# Editing a nanobody against a Maribacter HMA domain protein

A glutamate sits on a helix of our target, a charged side chain beside a patch of isoleucines. That target is an HMA domain-containing protein from an unclassified Maribacter, and our binder is a nanobody.

Here is the target: MSNSILRQDVVEKNTSIEHNQRTSTAIVGIDGMACQEGCADKIGLNLQNTPGVIAAEVSYEKKEALVKFNPEVVSIAELESVITSTKVKTYVYSINSITIKE

And here is the starting nanobody: EVQLVESGGGLVQPGGSLRLSCAASGRTSDISEEAWFRQAPGQEREFVAGIILRSGIPLYADSVRGRFTNSRDNSKNTLYLQMNSLRAEDTAVYYCAALPDSKYTIFNHRAPEAYWGQGTLVTVSS

The two are predicted to dock like this:
């Protein structure tokens, strides 16, 4: 139907695709954690087991996760889903903001 | 197919505030994220703030964290950027971008696959 979608696949793929591994760092503010061992550590484990995540640290004290990841493999939306779908009892985790470093 | 119209730019003193708007129209159903980028003369376009449309979660560059607030009125398909505590280095043309569901999203600041607005100028000067 429409040709106005900006998908010139050949041109953009030829100019933007490289073999370099890219890494990005996000600081994710998390509400709803009740302690380090039960909540923060479980979220951290789930993040660490997510393909594309290079490193993840979750701090109950700081109410945040520090996540280093390859954005070619995992998206911010996928990282959000891992955090918000982590199941510990009846706790509900939500994200209040994300800061992109670098 | 997607059209973006920015507004709200202007001249403001350091420490002042300004609110930018970006109205989206057209076929927006494939859009997963919206963002603000900015470009000062002679510099590369840089990410400022974004929002994940499905969840409403705002994203920020470290340089604007705590000063800028990104929000969206879904009934008007309009993205807002509240800019507080403005500094001279915030002077730039601000562009709204609508990003399809792609792993190259806001992390590929140089060449995202995106729809772009025309830009709105923000000048912070005494």
């Amino acid at each position: 139907m429409s040709n106005s979608i900006l998908r010139q696949d050949v041109v953009e793929k030829n100019t933007s695709i490289e073999h370099n591994q890219r890494t990005s760092t996000a600081i994710v503010g998390i509400d709803g954690m009740a302690c380090q061992e039960g909540c923060a550590d479980k979220i951290g484990l789930n993040l660490q087991n997510t393909p594309g995540v290079i490193a993840a640290e979750v701090s109950y004290e700081k109410k945040e996760a520090l996540v280093k990841f390859n954005p070619e493999v995992v998206s911010i939306a996928e990282l959000e889903s891992v955090i918000t779908s982590t199941k510990v009892k009846t706790y509900v985790y939500s994200i209040n903001s994300i800061t992109i470093k670098e | 197919e997607v059209q973006l119209v920015e507004s709200g730019g202007g001249l403001v003193q350091p420490g002042g505030s300004l609110r930018l708007s970006c109205a989206a129209s057209g076929r927006t159903s494939d859009i997963s994220e919206e963002a603000w980028f900015r470009q000062a003369p002679g510099q590369e376009r840089e990410f400022v703030a974004g929002i994940i449309l499905r969840s409403g979660i705002p994203l920020y560059a470290d340089s604007v964290r705590g000063r800028f607030t990104n929000s969206r009125d879904n009934s008007k398909n309009t993205l807002y950027l509240q800019m507080n505590s403005l500094r001279a280095e915030d002077t730039a043309v601000y562009y709204c971008a609508a990003l399809p569901d792609s792993k190259y999203t806001i992390f590929n600041h140089r060449a995202p696959e995106a729809y772009w607005g025309q830009g709105t100028l923000v000048t912070v000067s005494s």

Numbering is sequential along each chain, with no antibody scheme. Every structure and outcome here is computed, and none is confirmed by experiment.

The glutamate is the target's Glu80, and it accepts a hydrogen bond from binder Ser55. Nearby, the binder's CDR2 and adjoining framework pair backbone to backbone with the target strand carrying Ile98 and Ile100, while CDR3 reaches toward target Phe69, Pro71 and Ile76. We compare each mutant with the reference, our best design so far.

## P58L+K103W

Looking at P58L+K103W, the predicted binding verdict is strongly unfavorable. Binder Pro58, in CDR2, rests against target Ser97 and shares a backbone hydrogen bond with Ile98, while Lys103 in CDR3 bonds to the backbone of target Val73. The mutant has no reliable pose, so we cannot say which edit does the damage.

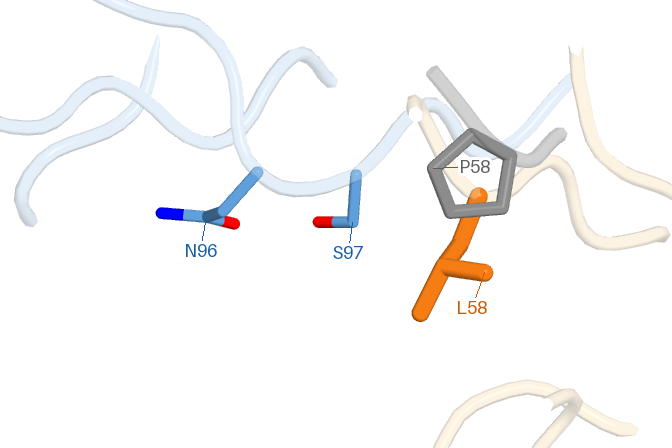
P58L near target Asn96 and Ser97, with the old side chain gray, the new one orange and target residues blue. Only one of the repeated predictions is pictured each time, with dashes for its possible hydrogen bonds; the description keeps to bonds found in a majority of the models.

## T105N+N108Q

With T105N+N108Q in place, the nanobody is predicted to bind better. Neither original CDR3 residue holds a steady contact. Now Asn105 hydrogen-bonds to the backbone of target Pro71 and Ile76 and lies against Ser75, while Gln108 meets Pro71. An amide can both donate and accept hydrogen bonds, which plausibly suits this loop's exposed backbone. We carry both edits forward.

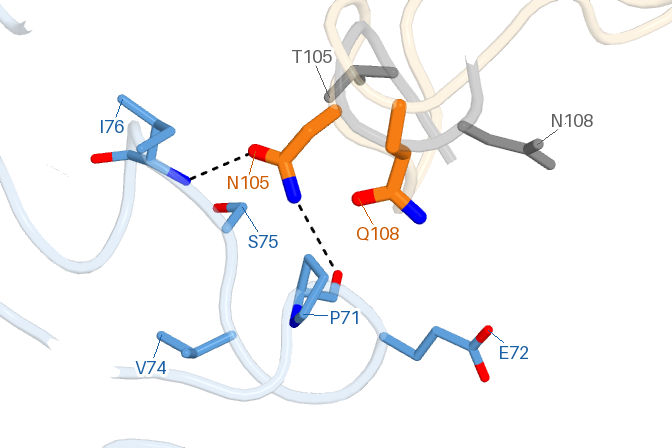
T105N+N108Q with target Pro71, Ser75 and Ile76, the old binder overlaid on the new pose.

## I57Y+P58V

Introduced into the reference, I57Y+P58V produces a large predicted loss in binding. Binder Ile57 nestles among target Glu80, Ile95, Ser97 and Ile98, with Pro58 beside it on the strand. No dependable pose emerges. Tyrosine may be too bulky, or the loop may need proline's rigidity.

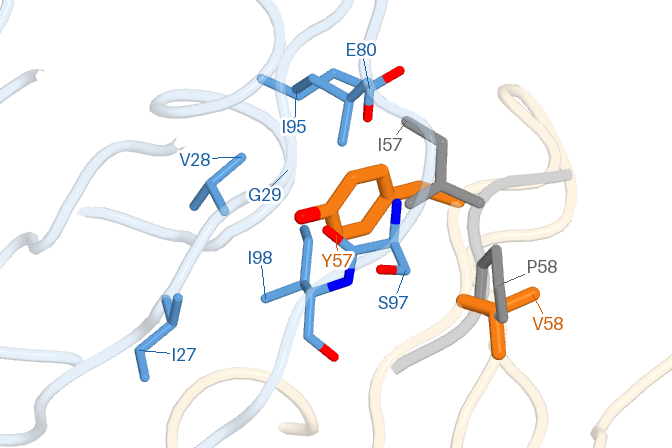
I57Y+P58V overlaid on the earlier pose, near target Glu80, Ile95, Ser97 and Ile98.

## S55F+F107L

For the S55F+F107L mutant, predicted affinity declines sharply. Phenylalanine cannot replace binder Ser55's hydrogen bond to Glu80. In CDR3, leucine shrinks a side chain that covers target Ser24, Phe69, Ile76 and Ile100. The pose becomes uncertain, and either edit could be responsible.

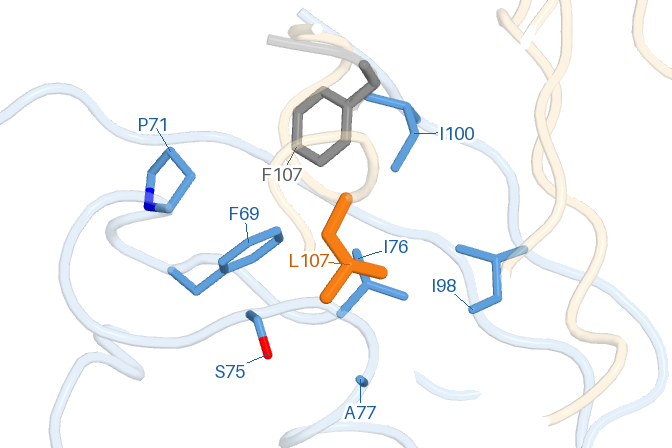
F107L overlaid on the earlier pose, near target Phe69, Ile76 and Ile100.

## S55T

Looking at S55T, the predicted verdict is neutral. Threonine keeps a hydroxyl but only grazes target Glu80, where serine makes a hydrogen bond. That bond therefore seems dispensable, at least with a similar small residue here. We keep serine.

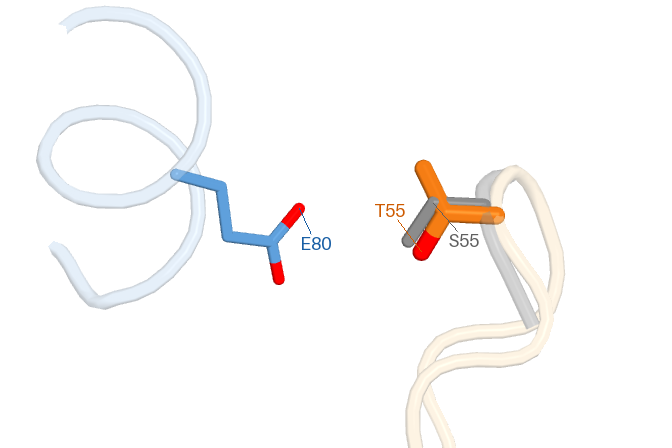
S55T beside target Glu80.

## N105Y+R110V

With N105Y+R110V, the nanobody is expected to bind less well. Binder Tyr105 lies against target Ser75 and Ile76 and keeps the bond to Ile76's backbone, but loses the one to Pro71. Binder Phe107 also slips off target Phe69. Position 110 has no steady contact before or after, so suspicion falls on the tyrosine.

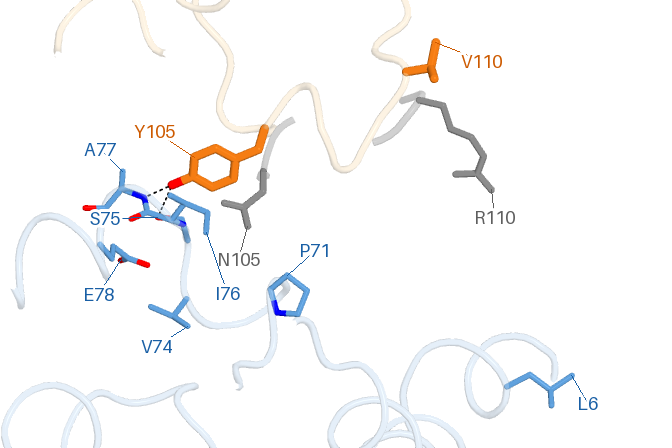
N105Y+R110V with target Pro71, Ser75 and Ile76.

## F107Q+R110H

Introduced into the reference, F107Q+R110H produces a predicted loss in binding. Binder Gln107 only brushes target Phe69 and Ile76, His110 just reaches target Arg22, and the pose shifts. A polar amide is probably a poor substitute for an aromatic ring on this hydrophobic patch.

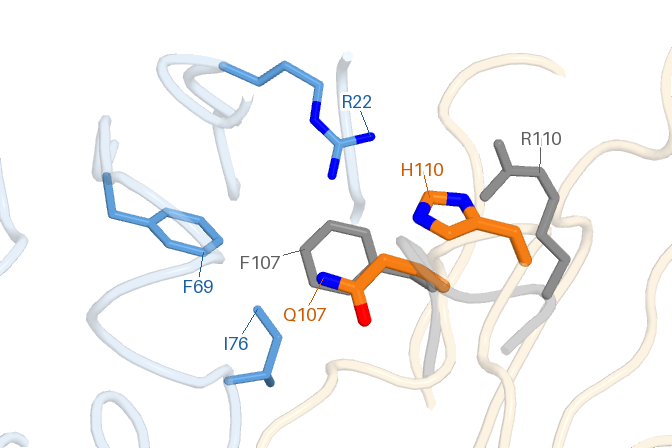
F107Q+R110H with target Arg22, Phe69 and Ile76, the old binder overlaid on the new pose.

## I52H+L59S

For the I52H+L59S mutant, computed affinity falls steeply. In CDR2, Leu59 sits against target Ile76 and Ile98, and Ile52 lightly touches Ile76 and Glu80. Both become polar, and no convincing pose remains. Removing hydrophobic cover from those isoleucines is a likely cause.

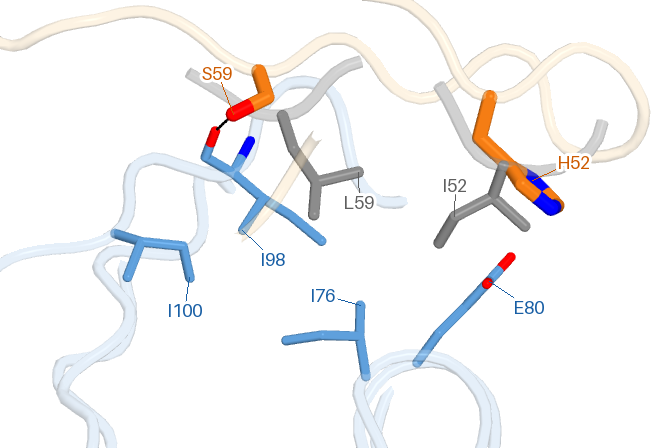
I52H+L59S near target Ile76, Glu80, Ile98 and Ile100.

## I57V+K103R

Looking at I57V+K103R, the predicted verdict is strongly favorable. Binder Val57 keeps isoleucine's contacts with target Ile95, Ser97 and Ile98 but withdraws from Glu80. Arg103 skims target Ser75, where lysine has no steady partner in the reference, and binder Ser102 gains a backbone hydrogen bond to Ser75. Valine may relieve crowding beside the carboxylate, or CDR3 may settle better. Both edits enter the reference.

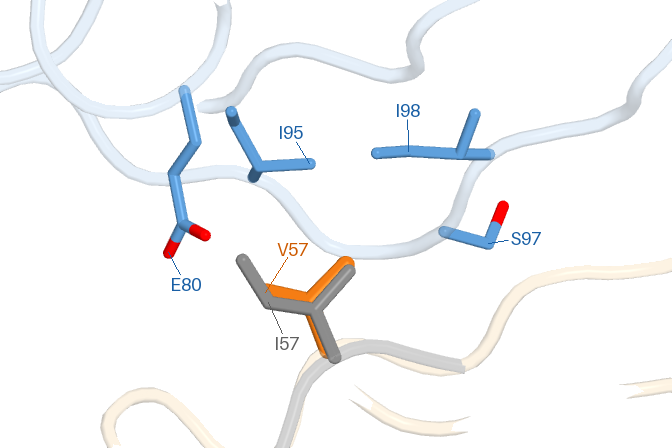
I57V among target Glu80, Ile95, Ser97 and Ile98.

## P58L+L59W

With P58L+L59W, the nanobody is predicted to bind far worse. Binder Leu58 keeps the backbone bond to target Ile98, but both it and Val57 lose touch with Ser97. Trp59 adds target Ile100 to leucine's contacts with Ile76 and Ile98. The extra bulk may disturb how CDR2 lies along the strand, though losing proline could equally do so.

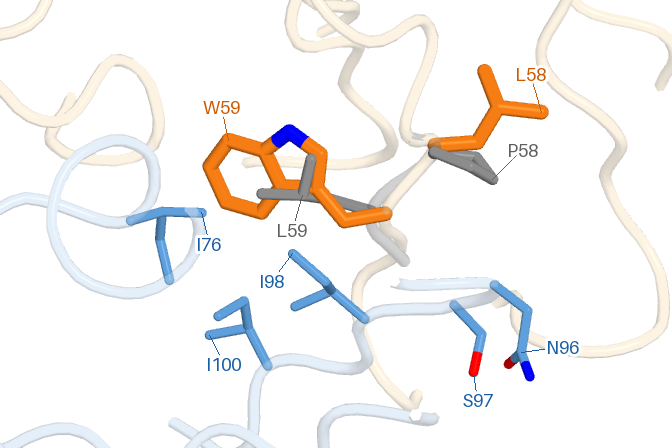
P58L+L59W with target Ile76, Ser97, Ile98 and Ile100.

## V57R+P58T

Introduced into the reference, V57R+P58T produces a large modelled loss in binding. Binder Arg57 forms a salt bridge with target Glu80 and a hydrogen bond to Ile95's backbone, and binder Ile52 and Leu59 gain packing. Yet Thr58 loses proline's backbone bond to Ile98, and Ser102 loses its bond to Ser75. The new contacts apparently cannot make up for weaker strand pairing.

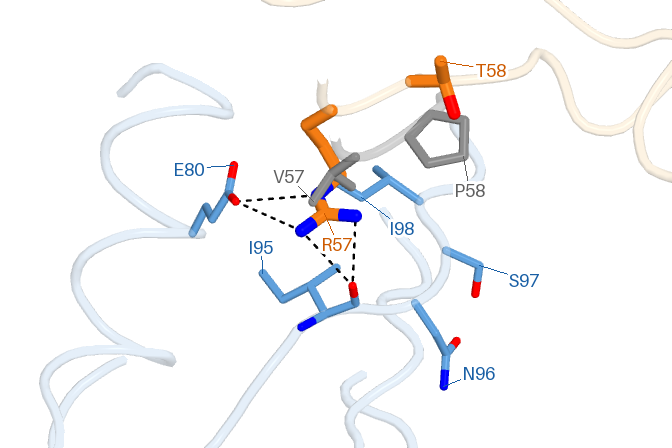
V57R+P58T with target Glu80, Ile95, Ser97 and Ile98.

## S55D+N105L

For the S55D+N105L mutant, predicted affinity drops sharply, and the pose is unresolved. Aspartate would put a negative charge beside target Glu80. Leucine's side chain cannot reproduce binder Asn105's hydrogen bonds, which now reach the backbone of target Pro71, Val74 and Ile76. Either could explain the result.

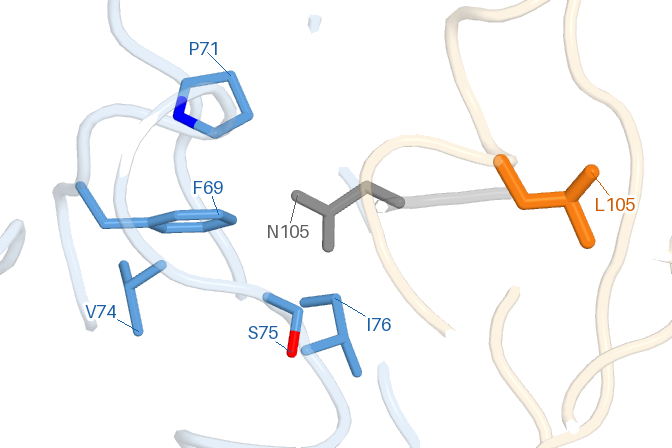
N105L overlaid on the earlier pose, near target Pro71, Val74, Ser75 and Ile76.

## S55R+F107T

Looking at S55R+F107T, the predicted verdict is heavily unfavorable. Binder Arg55 makes a salt bridge with target Glu80 and reaches Thr84. But Thr107 retains only Ile100 from phenylalanine's patch, and binder Gln108 leaves Pro71. Again a salt bridge fails to rescue a mutant, here probably because so much packing is lost.

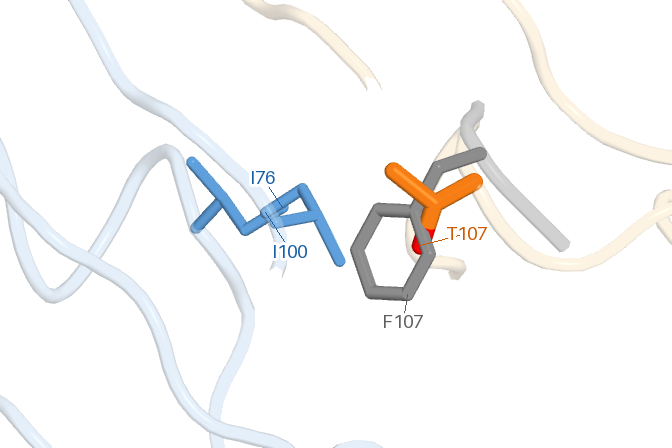
F107T with target Ile76 and Ile100, the old binder overlaid on the new pose.

## P58Y+L59G

With P58Y+L59G, we expect much weaker binding. Glycine removes the binder side chain covering target Ile76 and Ile98, and tyrosine replaces the proline against Ser97. Both edits could loosen the segment that pairs with the strand, and no trustworthy pose is found.

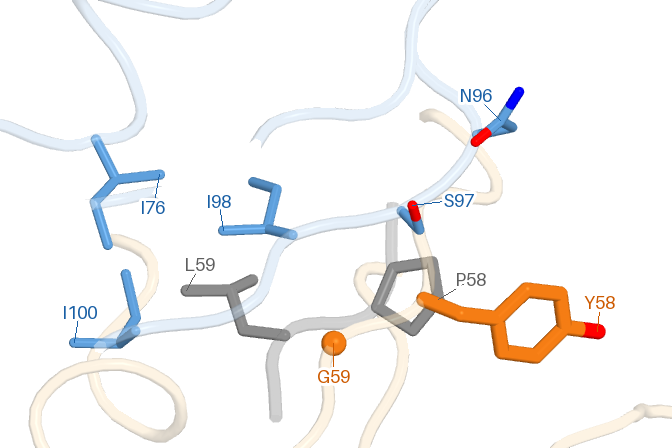
P58Y+L59G near target Ile76, Ser97, Ile98 and Ile100.

## I52W

Introduced into the reference, I52W produces a large predicted loss in binding. Binder Ile52 lightly touches target Ile76, Ala77, Glu80 and Ile98. Tryptophan settles against Ala77 alone, and binder Ser102's bond to Ser75 disappears. This single edit suggests that even a lightly contacting position can have little room to spare.

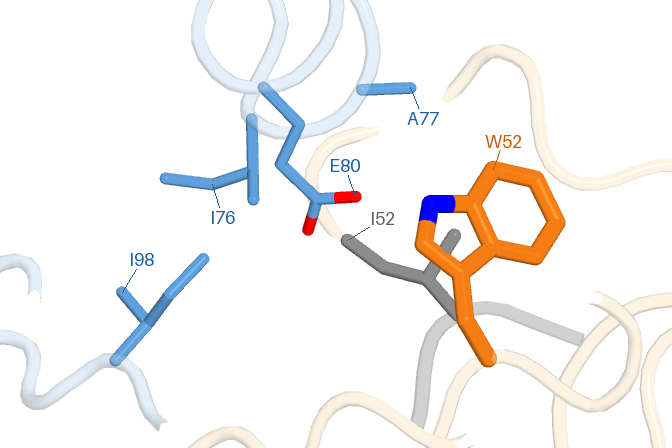
I52W with target Ile76, Ala77, Glu80 and Ile98.

## N105G+F107L

For the N105G+F107L mutant, predicted affinity declines. Binder Gly105 loses all of asparagine's contacts. Leu107 still covers target Phe69, Ile76 and Ile100, trades Ser24 for Pro71, and adds a backbone bond to Arg22. Elsewhere, binder Asp62 loses its salt bridge to Lys101, Ser102 its bond to Ser75, and Gln108 its contact with Pro71. Since leucine keeps much of the packing, the missing amide may matter more.

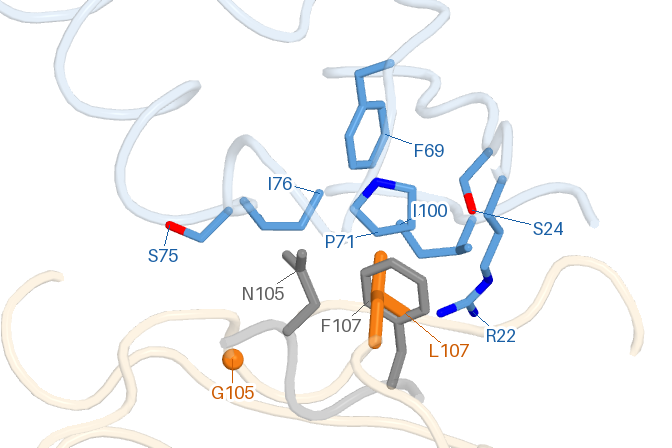
N105G+F107L with target Arg22, Phe69, Pro71, Ile76 and Ile100.

## S102G

Looking at S102G, the predicted verdict is unfavorable. The backbone bond from this CDR3 position to target Ser75 goes, and binder Asn105 loses its hold on Val74, Ser75 and Ile76. Glycine could make the same backbone bond, so I infer that serine helps shape the loop that presents Asn105.

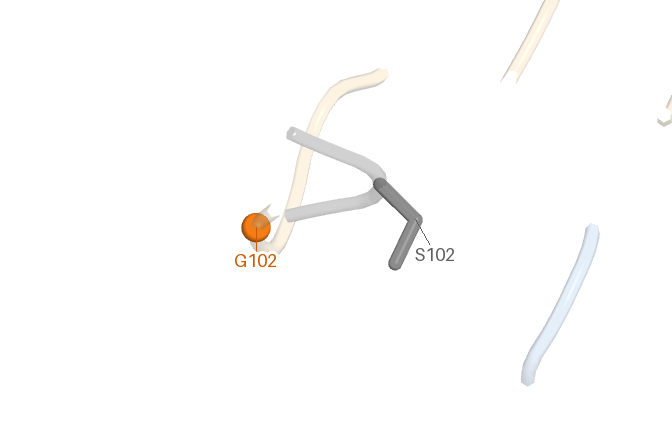
S102G, with the old binder overlaid on the new pose and no target residue close enough to draw.

## Y104G

With Y104G in place, the nanobody is predicted to bind better. Binder Tyr104 has no steady contact in the reference, and glycine just brushes target Ser75. Binder Leu59 shifts from Ile98 to Ile100, and Ser102's bond to Ser75 is lost, so that bond is evidently not essential. These contacts do not explain the gain, though CDR3 may relax without the ring. We keep the edit.

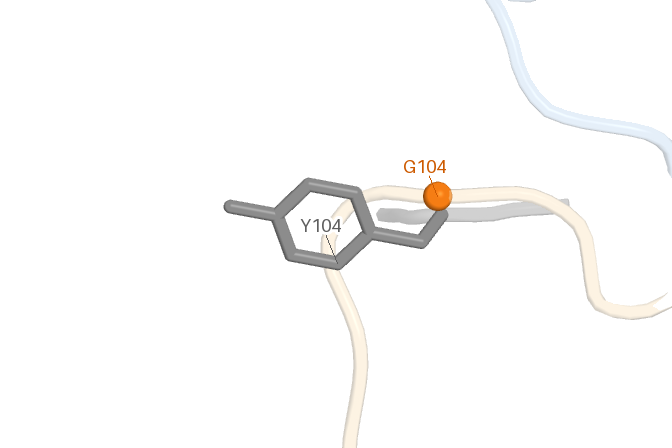
Y104G, with no target residue close enough to draw.

## What this target wants

The best design carries I57V+K103R+Y104G+T105N+N108Q. Its modelled interface is confident, and it is predicted to bind far better than the start.

Here is its sequence: EVQLVESGGGLVQPGGSLRLSCAASGRTSDISEEAWFRQAPGQEREFVAGIILRSGVPLYADSVRGRFTNSRDNSKNTLYLQMNSLRAEDTAVYYCAALPDSRGNIFQHRAPEAYWGQGTLVTVSS

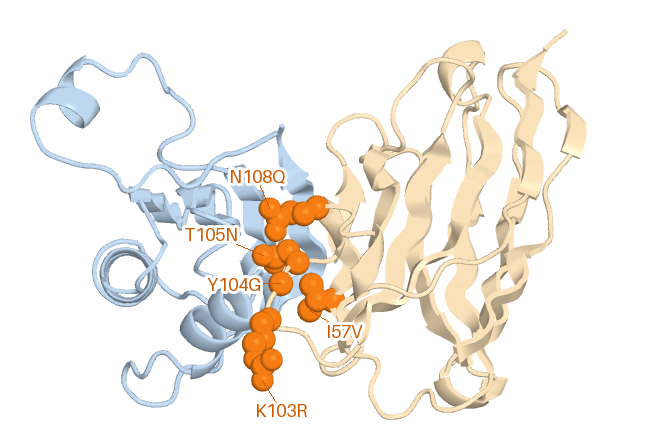
The final complex, with the target pale blue, the binder pale orange and side chains changed from the start as orange spheres.

Along the target's strand, the predictions favor preserving the backbone pairing of binder Pro58, Tyr60 and Asp62 with Ile98 and Ile100. Asp62 also pairs with target Lys101, Arg65 bonds to Thr99, and Phe47 rests on Ile100, although these framework residues go untested. Around them, the predictions favor modest aliphatic side chains at binder positions 52, 57 and 59. Every mutant replacing Pro58 fares far worse, though always with a second edit.

In CDR3, they favor phenylalanine at 107 over the target's hydrophobic patch and asparagine at 105 against its loop backbone. Serine at 102 and glycine at 104 each have support from a single edit, whereas Arg103 and Gln108 arrive only with partners.

The predictions argue against bulky or polar replacements at CDR2's hydrophobic positions, and against shrinking Phe107. As for Glu80, a small serine or threonine at binder position 55 seems sufficient, and they do not favor a salt bridge to it that comes at the cost of strand pairing or hydrophobic packing.